# Nanobody mutations at the BetI interface

The target, HTH-type transcriptional regulator BetI: MPKIGMEPLRRRELIDAAIRTIGQRGSLDVTVAQIAHEAGVSPALAHHYFGGKDKLILATMRHLLRELGRDLNAAIKQANTPHERIAAIIAVNFSATQFAQETIAAWLTFYVHAQQSDDIKRLLRIYARRLHSNLVFALEQLTSRARANRIAEGAGAMIDGLYIRHALGADAPDAASAIALVEDYIAIQLSGQPSAEN

The starting binder, a 119-residue nanobody (VHH): QLQLVESGGGLVQPGGSLRLSCEASGFTLNGHVMYWYRQAPGKQRELVAFIVPNDEPNYADSVKGRFTISRDNAKNTVYLQMNSLRPEDTAIYYCVTKRWDGAVLTEYWGKGTPVTVSS

Predicted complex (target, then binder):
Amino acid sequence: MPKIGMEPLRRRELIDAAIRTIGQRGSLDVTVAQIAHEAGVSPALAHHYFGGKDKLILATMRHLLRELGRDLNAAIKQANTPHERIAAIIAVNFSATQFAQETIAAWLTFYVHAQQSDDIKRLLRIYARRLHSNLVFALEQLTSRARANRIAEGAGAMIDGLYIRHALGADAPDAASAIALVEDYIAIQLSGQPSAEN
Amino acid sequence: QLQLVESGGGLVQPGGSLRLSCEASGFTLNGHVMYWYRQAPGKQRELVAFIVPNDEPNYADSVKGRFTISRDNAKNTVYLQMNSLRPEDTAIYYCVTKRWDGAVLTEYWGKGTPVTVSS
């Protein structure tokens, strides 16, 4: 009998421990043994599931991407208009799961190391392209495709910047304020469309 | 006509519990972010909690672990379960959402439900 229920659970425990360990340290300078200890499993079992540190780190990034994608798809399914889709996309990026201190710290750590790792950079490009595509799909129903692309680029940069500024603690916008800033940006862009006649 | 109607507020002793409800009409809440705000006498309105369309919640630090936000899309209702209530939770509680009217993002507020926590 395959142990499908046990093996995915142990993998998930190791991935969750990796997020906590990387996030707590603010560094990819972690060991499989440290992550295994955090997960309550032996280092030998951790190596069995992932093979090594680099593969465990990449599996952790893929997990975070899958979870964000799942949350986003679930929220978009509830949206009945392009405006509701935009609101859903923004809100999910600042939900409790995505705006958690350990999750943000892990993402920021990945951004820092992307300059030194093509594998990490590739996964971050997937994140960026998915966010852009989802925003453009909704925005182009409200404005031209050229303007939708420009607005999506600005909104994506703002979301990333708000994640970075989260490190400022009490001086940074909280989740609701962060959502409002991105929503206000998009609303202004949609209402203040530039034209030669202006 | 879009409306948000809160209910379930009242007087409760410290350590007690209340469950607030917010029924939406004129729209379906399942594609919206739904917020609970509160305003104590003489104080500014403050965020308590919100729930995103995939039902993931977010809480202010002051209520985390004591309050739970949820929604029931079939009843078009959002809830705030408030446990371990303290005197500083005394406030008028408002249900809020945002909705686009063309390019304008408009906030819709209920009339509020009062909660008093006192010995």

Residues are numbered sequentially along each chain, not by an antibody scheme. Every structure and effect on binding here comes from computation rather than experiment.

The site on BetI is mostly helical and rich in alanine, with larger hydrophobic residues such as I179 and L190 and the acidic residues D71, E84 and E183. The binder's CDR2 lies against target A74, A75, A91, S95 and I179, its CDR1 touches E84, and its CDR3 meets H83, E183 and L190.

Each mutant is made from, and compared with, the best design so far. Only improvements carry forward.

## N30->S and N54->G

Problem: Do N30->S and N54->G make the nanobody bind better?

Solution: No, predicted binding is worse. Binder N30 originally grazes target Q78 and N80, while N54 rests against target A74 and A75. The mutant has no reliable pose, and the two mutations' effects cannot be separated.

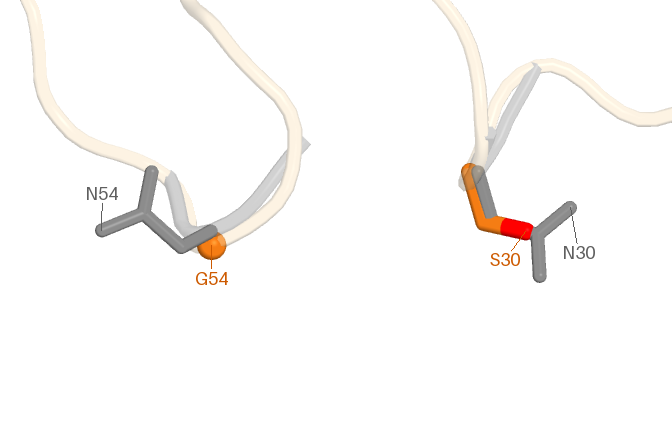
N30->S and N54->G, with the old binder laid onto the new pose, old side chains gray and new ones orange; target residues, blue elsewhere, are too distant to draw. The close-ups each come from a single predicted structure, whose polar contacts are dashed; only those that persist from model to model count as bonds in the text.

## N58->M and G102->T

Problem: Does binding survive N58->M and G102->T intact?

Solution: No, it is predicted to weaken. Binder N58 starts with only glancing contacts, and the G102 backbone hydrogen-bonds to target H83. Threonine may restrict a loop shape that glycine allows, but the mutant's placement is uncertain and either mutation could be responsible.

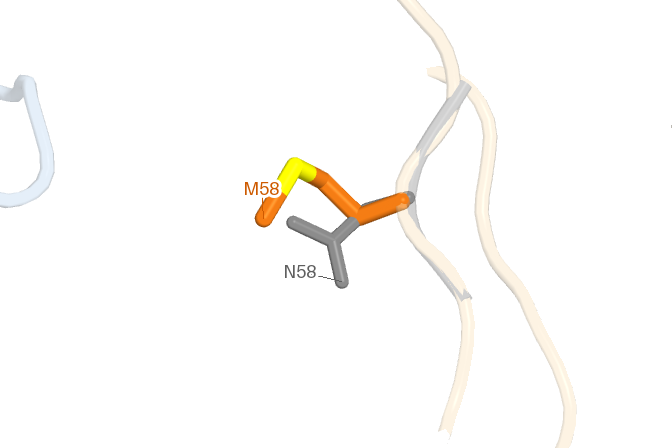
N58->M, with the old binder laid onto the new pose and no target residue near enough to draw.

## W100->F

Problem: Does the W100->F mutant hold onto the target as well as before?

Solution: No, it is predicted to hold on less well. Binder W100 lies against target H83, I186, A187 and L190. No dependable pose emerges with phenylalanine, whose smaller ring plausibly covers less of this patch.

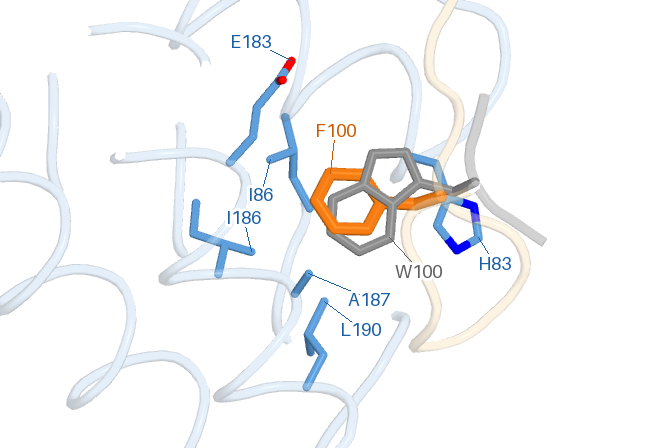
W100->F with target H83, I86, E183, I186, A187 and L190.

## P57->T

Problem: Is P57->T bad news for binding?

Solution: Yes, the prediction is unfavorable. Binder P57 only brushes target A96, and the mutant cannot be placed with confidence, so contacts do not explain the loss.

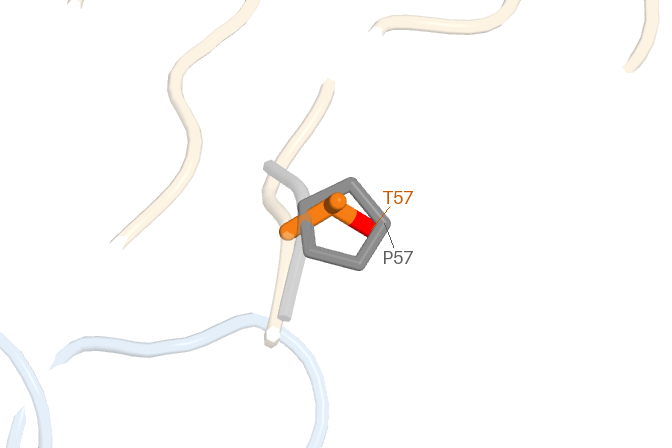
P57->T, with no target residue near enough to draw.

## L105->Y

Problem: After L105->Y, does the binder attach better?

Solution: No, it is expected to attach less well. Binder L105 rests against target E183. Tyrosine's hydroxyl may be hard to accommodate there, though without a trustworthy pose this is a guess.

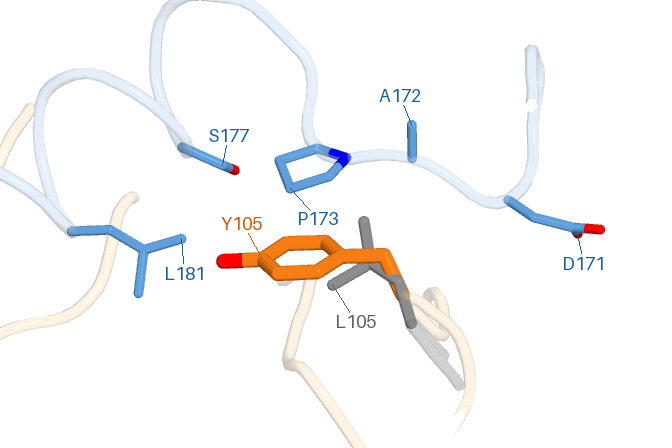
L105->Y, with the old binder laid onto the new pose, and target D171, A172, P173, S177 and L181.

## E56->I and P57->T

Problem: Judge E56->I together with P57->T: does binding drop?

Solution: No, predicted binding climbs sharply, and this mutant replaces the start as the best design so far. Binder E56 hydrogen-bonds to target S95 and T97 but puts its negative charge near target D71. I56 gives up those bonds and packs against D71, probably relieving repulsion.

Binder T57, which has the backbone NH that proline lacks, forms a backbone-to-backbone hydrogen bond with target A96. Binder N58 gains a bond to the target's F94 backbone and V33 meets target A91, while some CDR2 packing is lost. Since P57->T alone is unfavorable, the gain appears to need I56, by itself or in partnership.

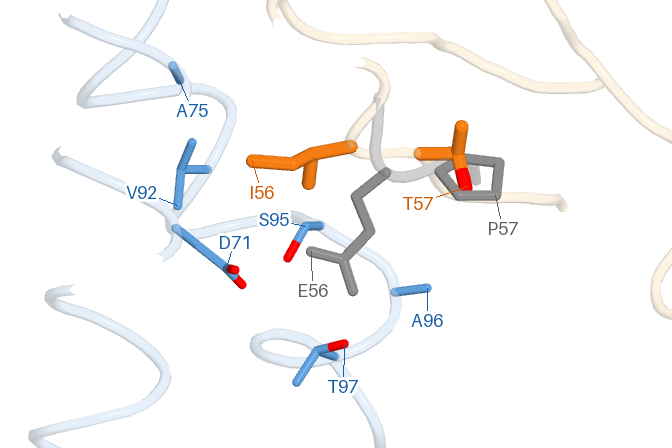
E56->I and P57->T with target D71, A75, V92, S95, A96 and T97.

## K98->F

Problem: Does K98->F make the nanobody bind better?

Solution: No, computed binding is far worse, with no reliable pose. Binder K98 forms a salt bridge with target E183. Phenylalanine cannot replace it and likely leaves that carboxylate without a partner.

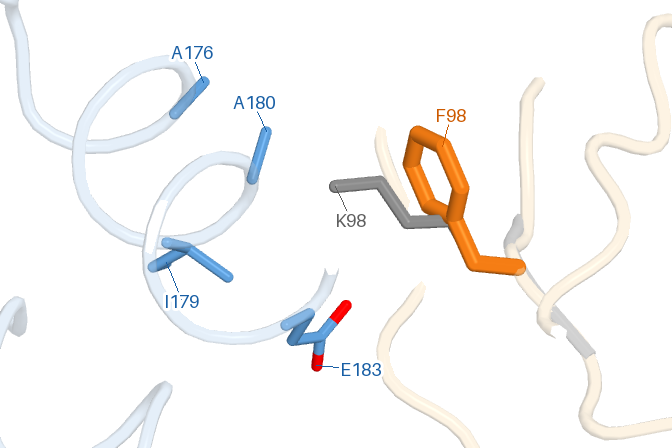
K98->F with target A176, I179, A180 and E183.

## F50->W and T57->H

Problem: Does binding survive F50->W and T57->H intact?

Solution: No, it is predicted to weaken greatly. Binder F50 sits against target A175 and I179, and T57 bonds to target A96 through its backbone. Tryptophan may be too bulky, but the mutant's pose is uncertain and the histidine could also contribute.

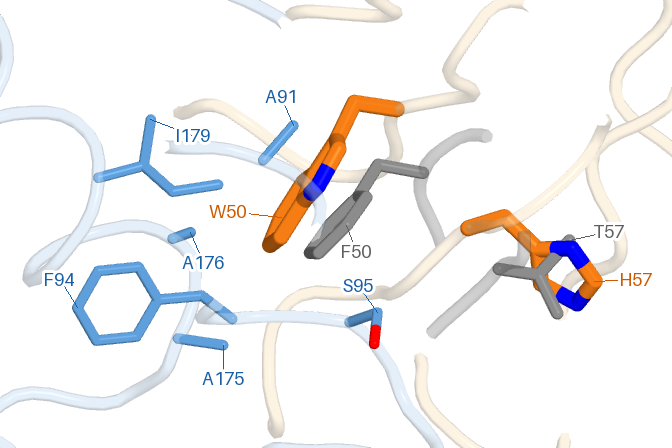
F50->W and T57->H with target A91, F94, S95, A175, A176 and I179.

## N30->S

Problem: With N30->S alone, does the binder hold on as well as before?

Solution: No, its modelled hold is weaker. Binder N30 skims target Q78 and N80, whereas serine reaches only Q78. Binder V33, N54 and W100 actually gain packing, so the contacts do not readily explain the decline.

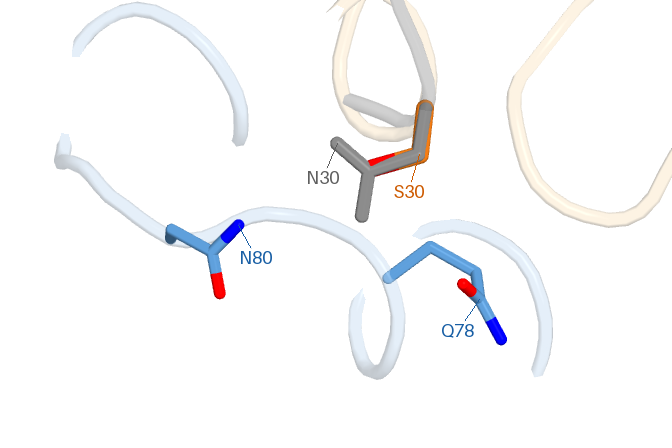
N30->S with target Q78 and N80.

## V104->T

Problem: Is V104->T bad news for binding?

Solution: No, the prediction is neither good nor bad, and valine stays. Neither residue makes steady contact with the target, which probably explains why swapping a methyl for a hydroxyl matters little.

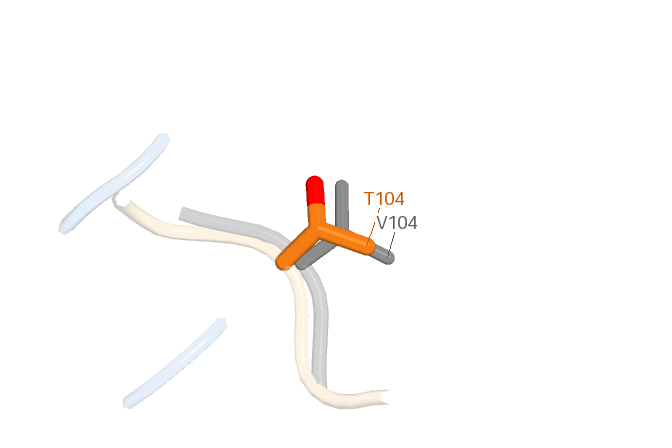
V104->T, with no target residue near enough to draw.

## L105->F

Problem: After L105->F, does the binder attach better?

Solution: Yes, it is predicted to attach slightly better, and F105 carries forward. The ring keeps leucine's contact with target E183 and also reaches H83. Binder W100 gains a hydrogen bond to that histidine, while A103 loses contact with target S191. The extra reach may account for the gain. Tyrosine's poorer result could reflect its hydroxyl or the earlier design it is tested in.

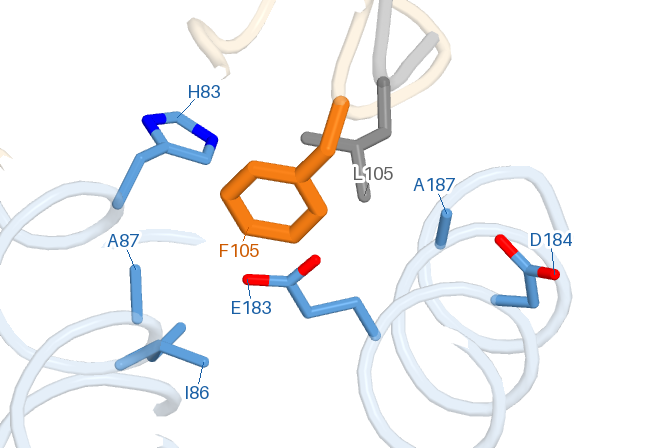
L105->F with target H83, I86, A87, E183, D184 and A187.

## N30->S with F105 in place

Problem: Judge N30->S in this design: does binding drop?

Solution: No, computed binding holds about steady, and N30 stays. Serine again keeps only a light touch on target Q78, and binder I56 gains contact with target S95. The cost of this peripheral mutation seems to depend on the rest of the design.

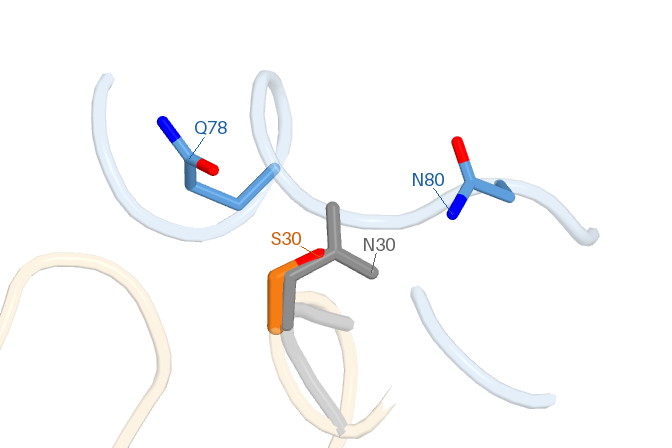
N30->S beside target Q78 and N80.

## T57->F

Problem: Does T57->F make the nanobody bind better?

Solution: Yes, predicted binding goes up slightly, and F57 is kept. It preserves the backbone hydrogen bond to target A96 and adds packing against that residue, a plausible source of the small gain.

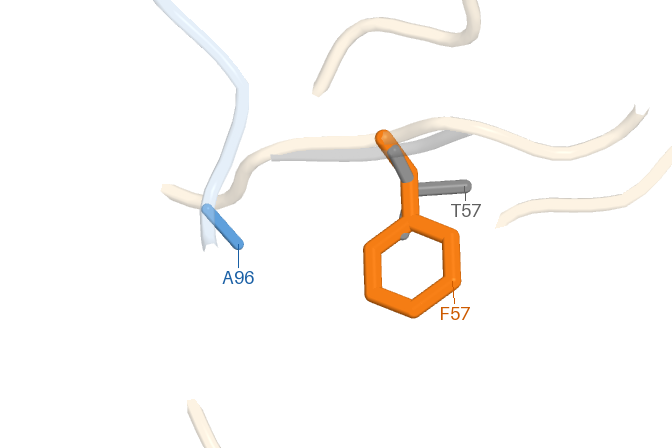
T57->F with target A96.

## V33->P and F57->Y

Problem: Does binding survive V33->P and F57->Y intact?

Solution: No, it is expected to weaken severely, and no convincing pose emerges. Beforehand, binder V33 and F57 rest against target A91 and A96, respectively. Proline might distort CDR1, or tyrosine's hydroxyl might fit poorly, but neither is tested alone.

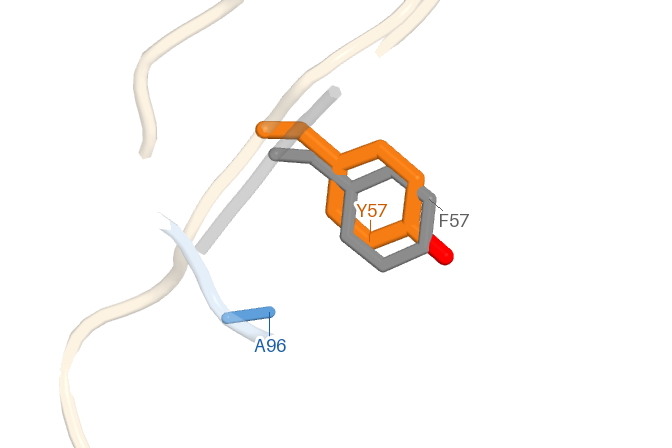
F57->Y with target A96.

## W100->I

Problem: Does the W100->I mutant hold onto the target as well as before?

Solution: No, its predicted hold is far weaker. Isoleucine still touches target H83 but loses tryptophan's hydrogen bond to it and the packing on A187 and L190. Binder F105 also loses target H83. Contacts gained elsewhere apparently cannot replace the broad indole ring.

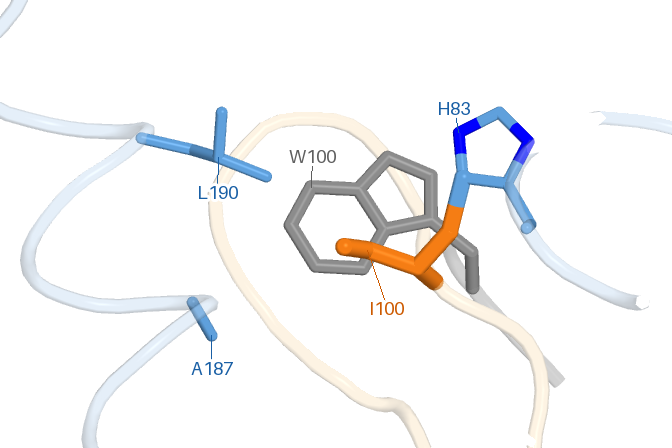
W100->I with target H83, A187 and L190.

## W100->Q

Problem: Is W100->Q bad news for binding?

Solution: Yes, it is predicted to be very bad news. Binder Q100 bonds to target H83 through its backbone and touches H83 and L142, but no longer packs against A187 or L190. Binder F50, P53 and F105 lose contacts too. A bond to H83 seems insufficient without the hydrophobic coverage.

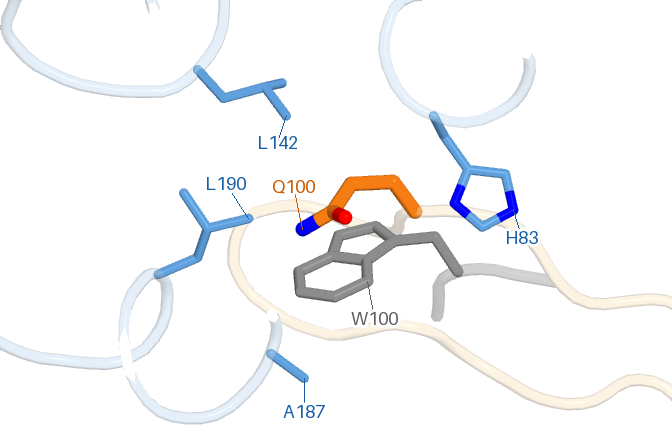
W100->Q with target H83, L142, A187 and L190.

## N54->G

Problem: After N54->G alone, does the binder attach better?

Solution: Yes, it is predicted to attach better, and G54 is kept. Binder N54 presses against target A74, whereas glycine only grazes A74, A75 and Q78. Binder F57 also loses its packing on target A96. Contacts do not explain the gain, though glycine may let the CDR2 turn relax.

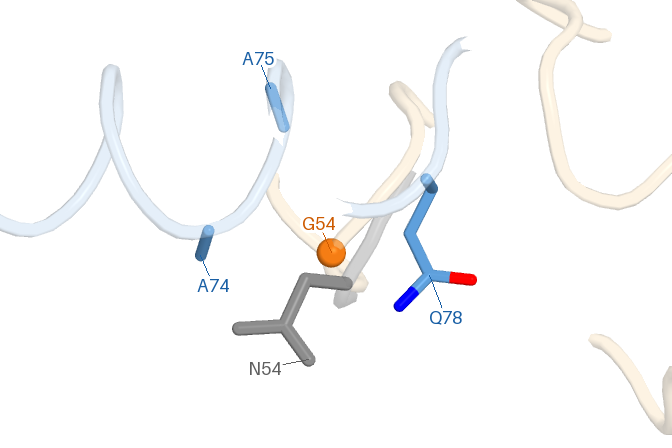
N54->G with target A74, A75 and Q78.

## The final design

The best design overall: QLQLVESGGGLVQPGGSLRLSCEASGFTLNGHVMYWYRQAPGKQRELVAFIVPGDIFNYADSVKGRFTISRDNAKNTVYLQMNSLRPEDTAIYYCVTKRWDGAVFTEYWGKGTPVTVSS

It differs from the start by N54->G, E56->I, P57->F (by way of threonine) and L105->F, and its predicted binding is far better, with a confidently modelled interface.

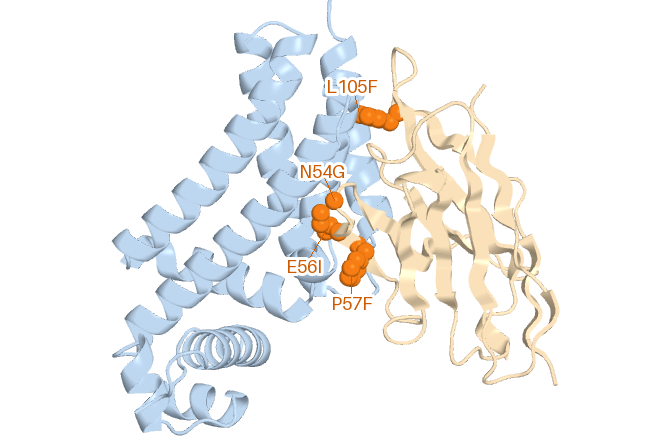
The final complex, with the target pale blue, the binder pale orange and side chains that differ from the start as orange spheres.

## What BetI wants from a binder

In CDR3, the predictions favor tryptophan at 100 across target H83, A187 and L190, a positive lysine at 98 paired with target E183 and, more mildly, phenylalanine at 105.

In CDR2, they favor glycine at 54 and uncharged isoleucine at 56 beside target D71, together with a residue at 57 whose backbone can bond to target A96, where phenylalanine slightly beats threonine. Binder V33 and F50 supply hydrophobic packing and N58 a hydrogen bond, though none is tested alone.

The predictions argue against shrinking W100, replacing the charge of K98 with an aromatic ring and, by inference, placing an acidic side chain next to target D71.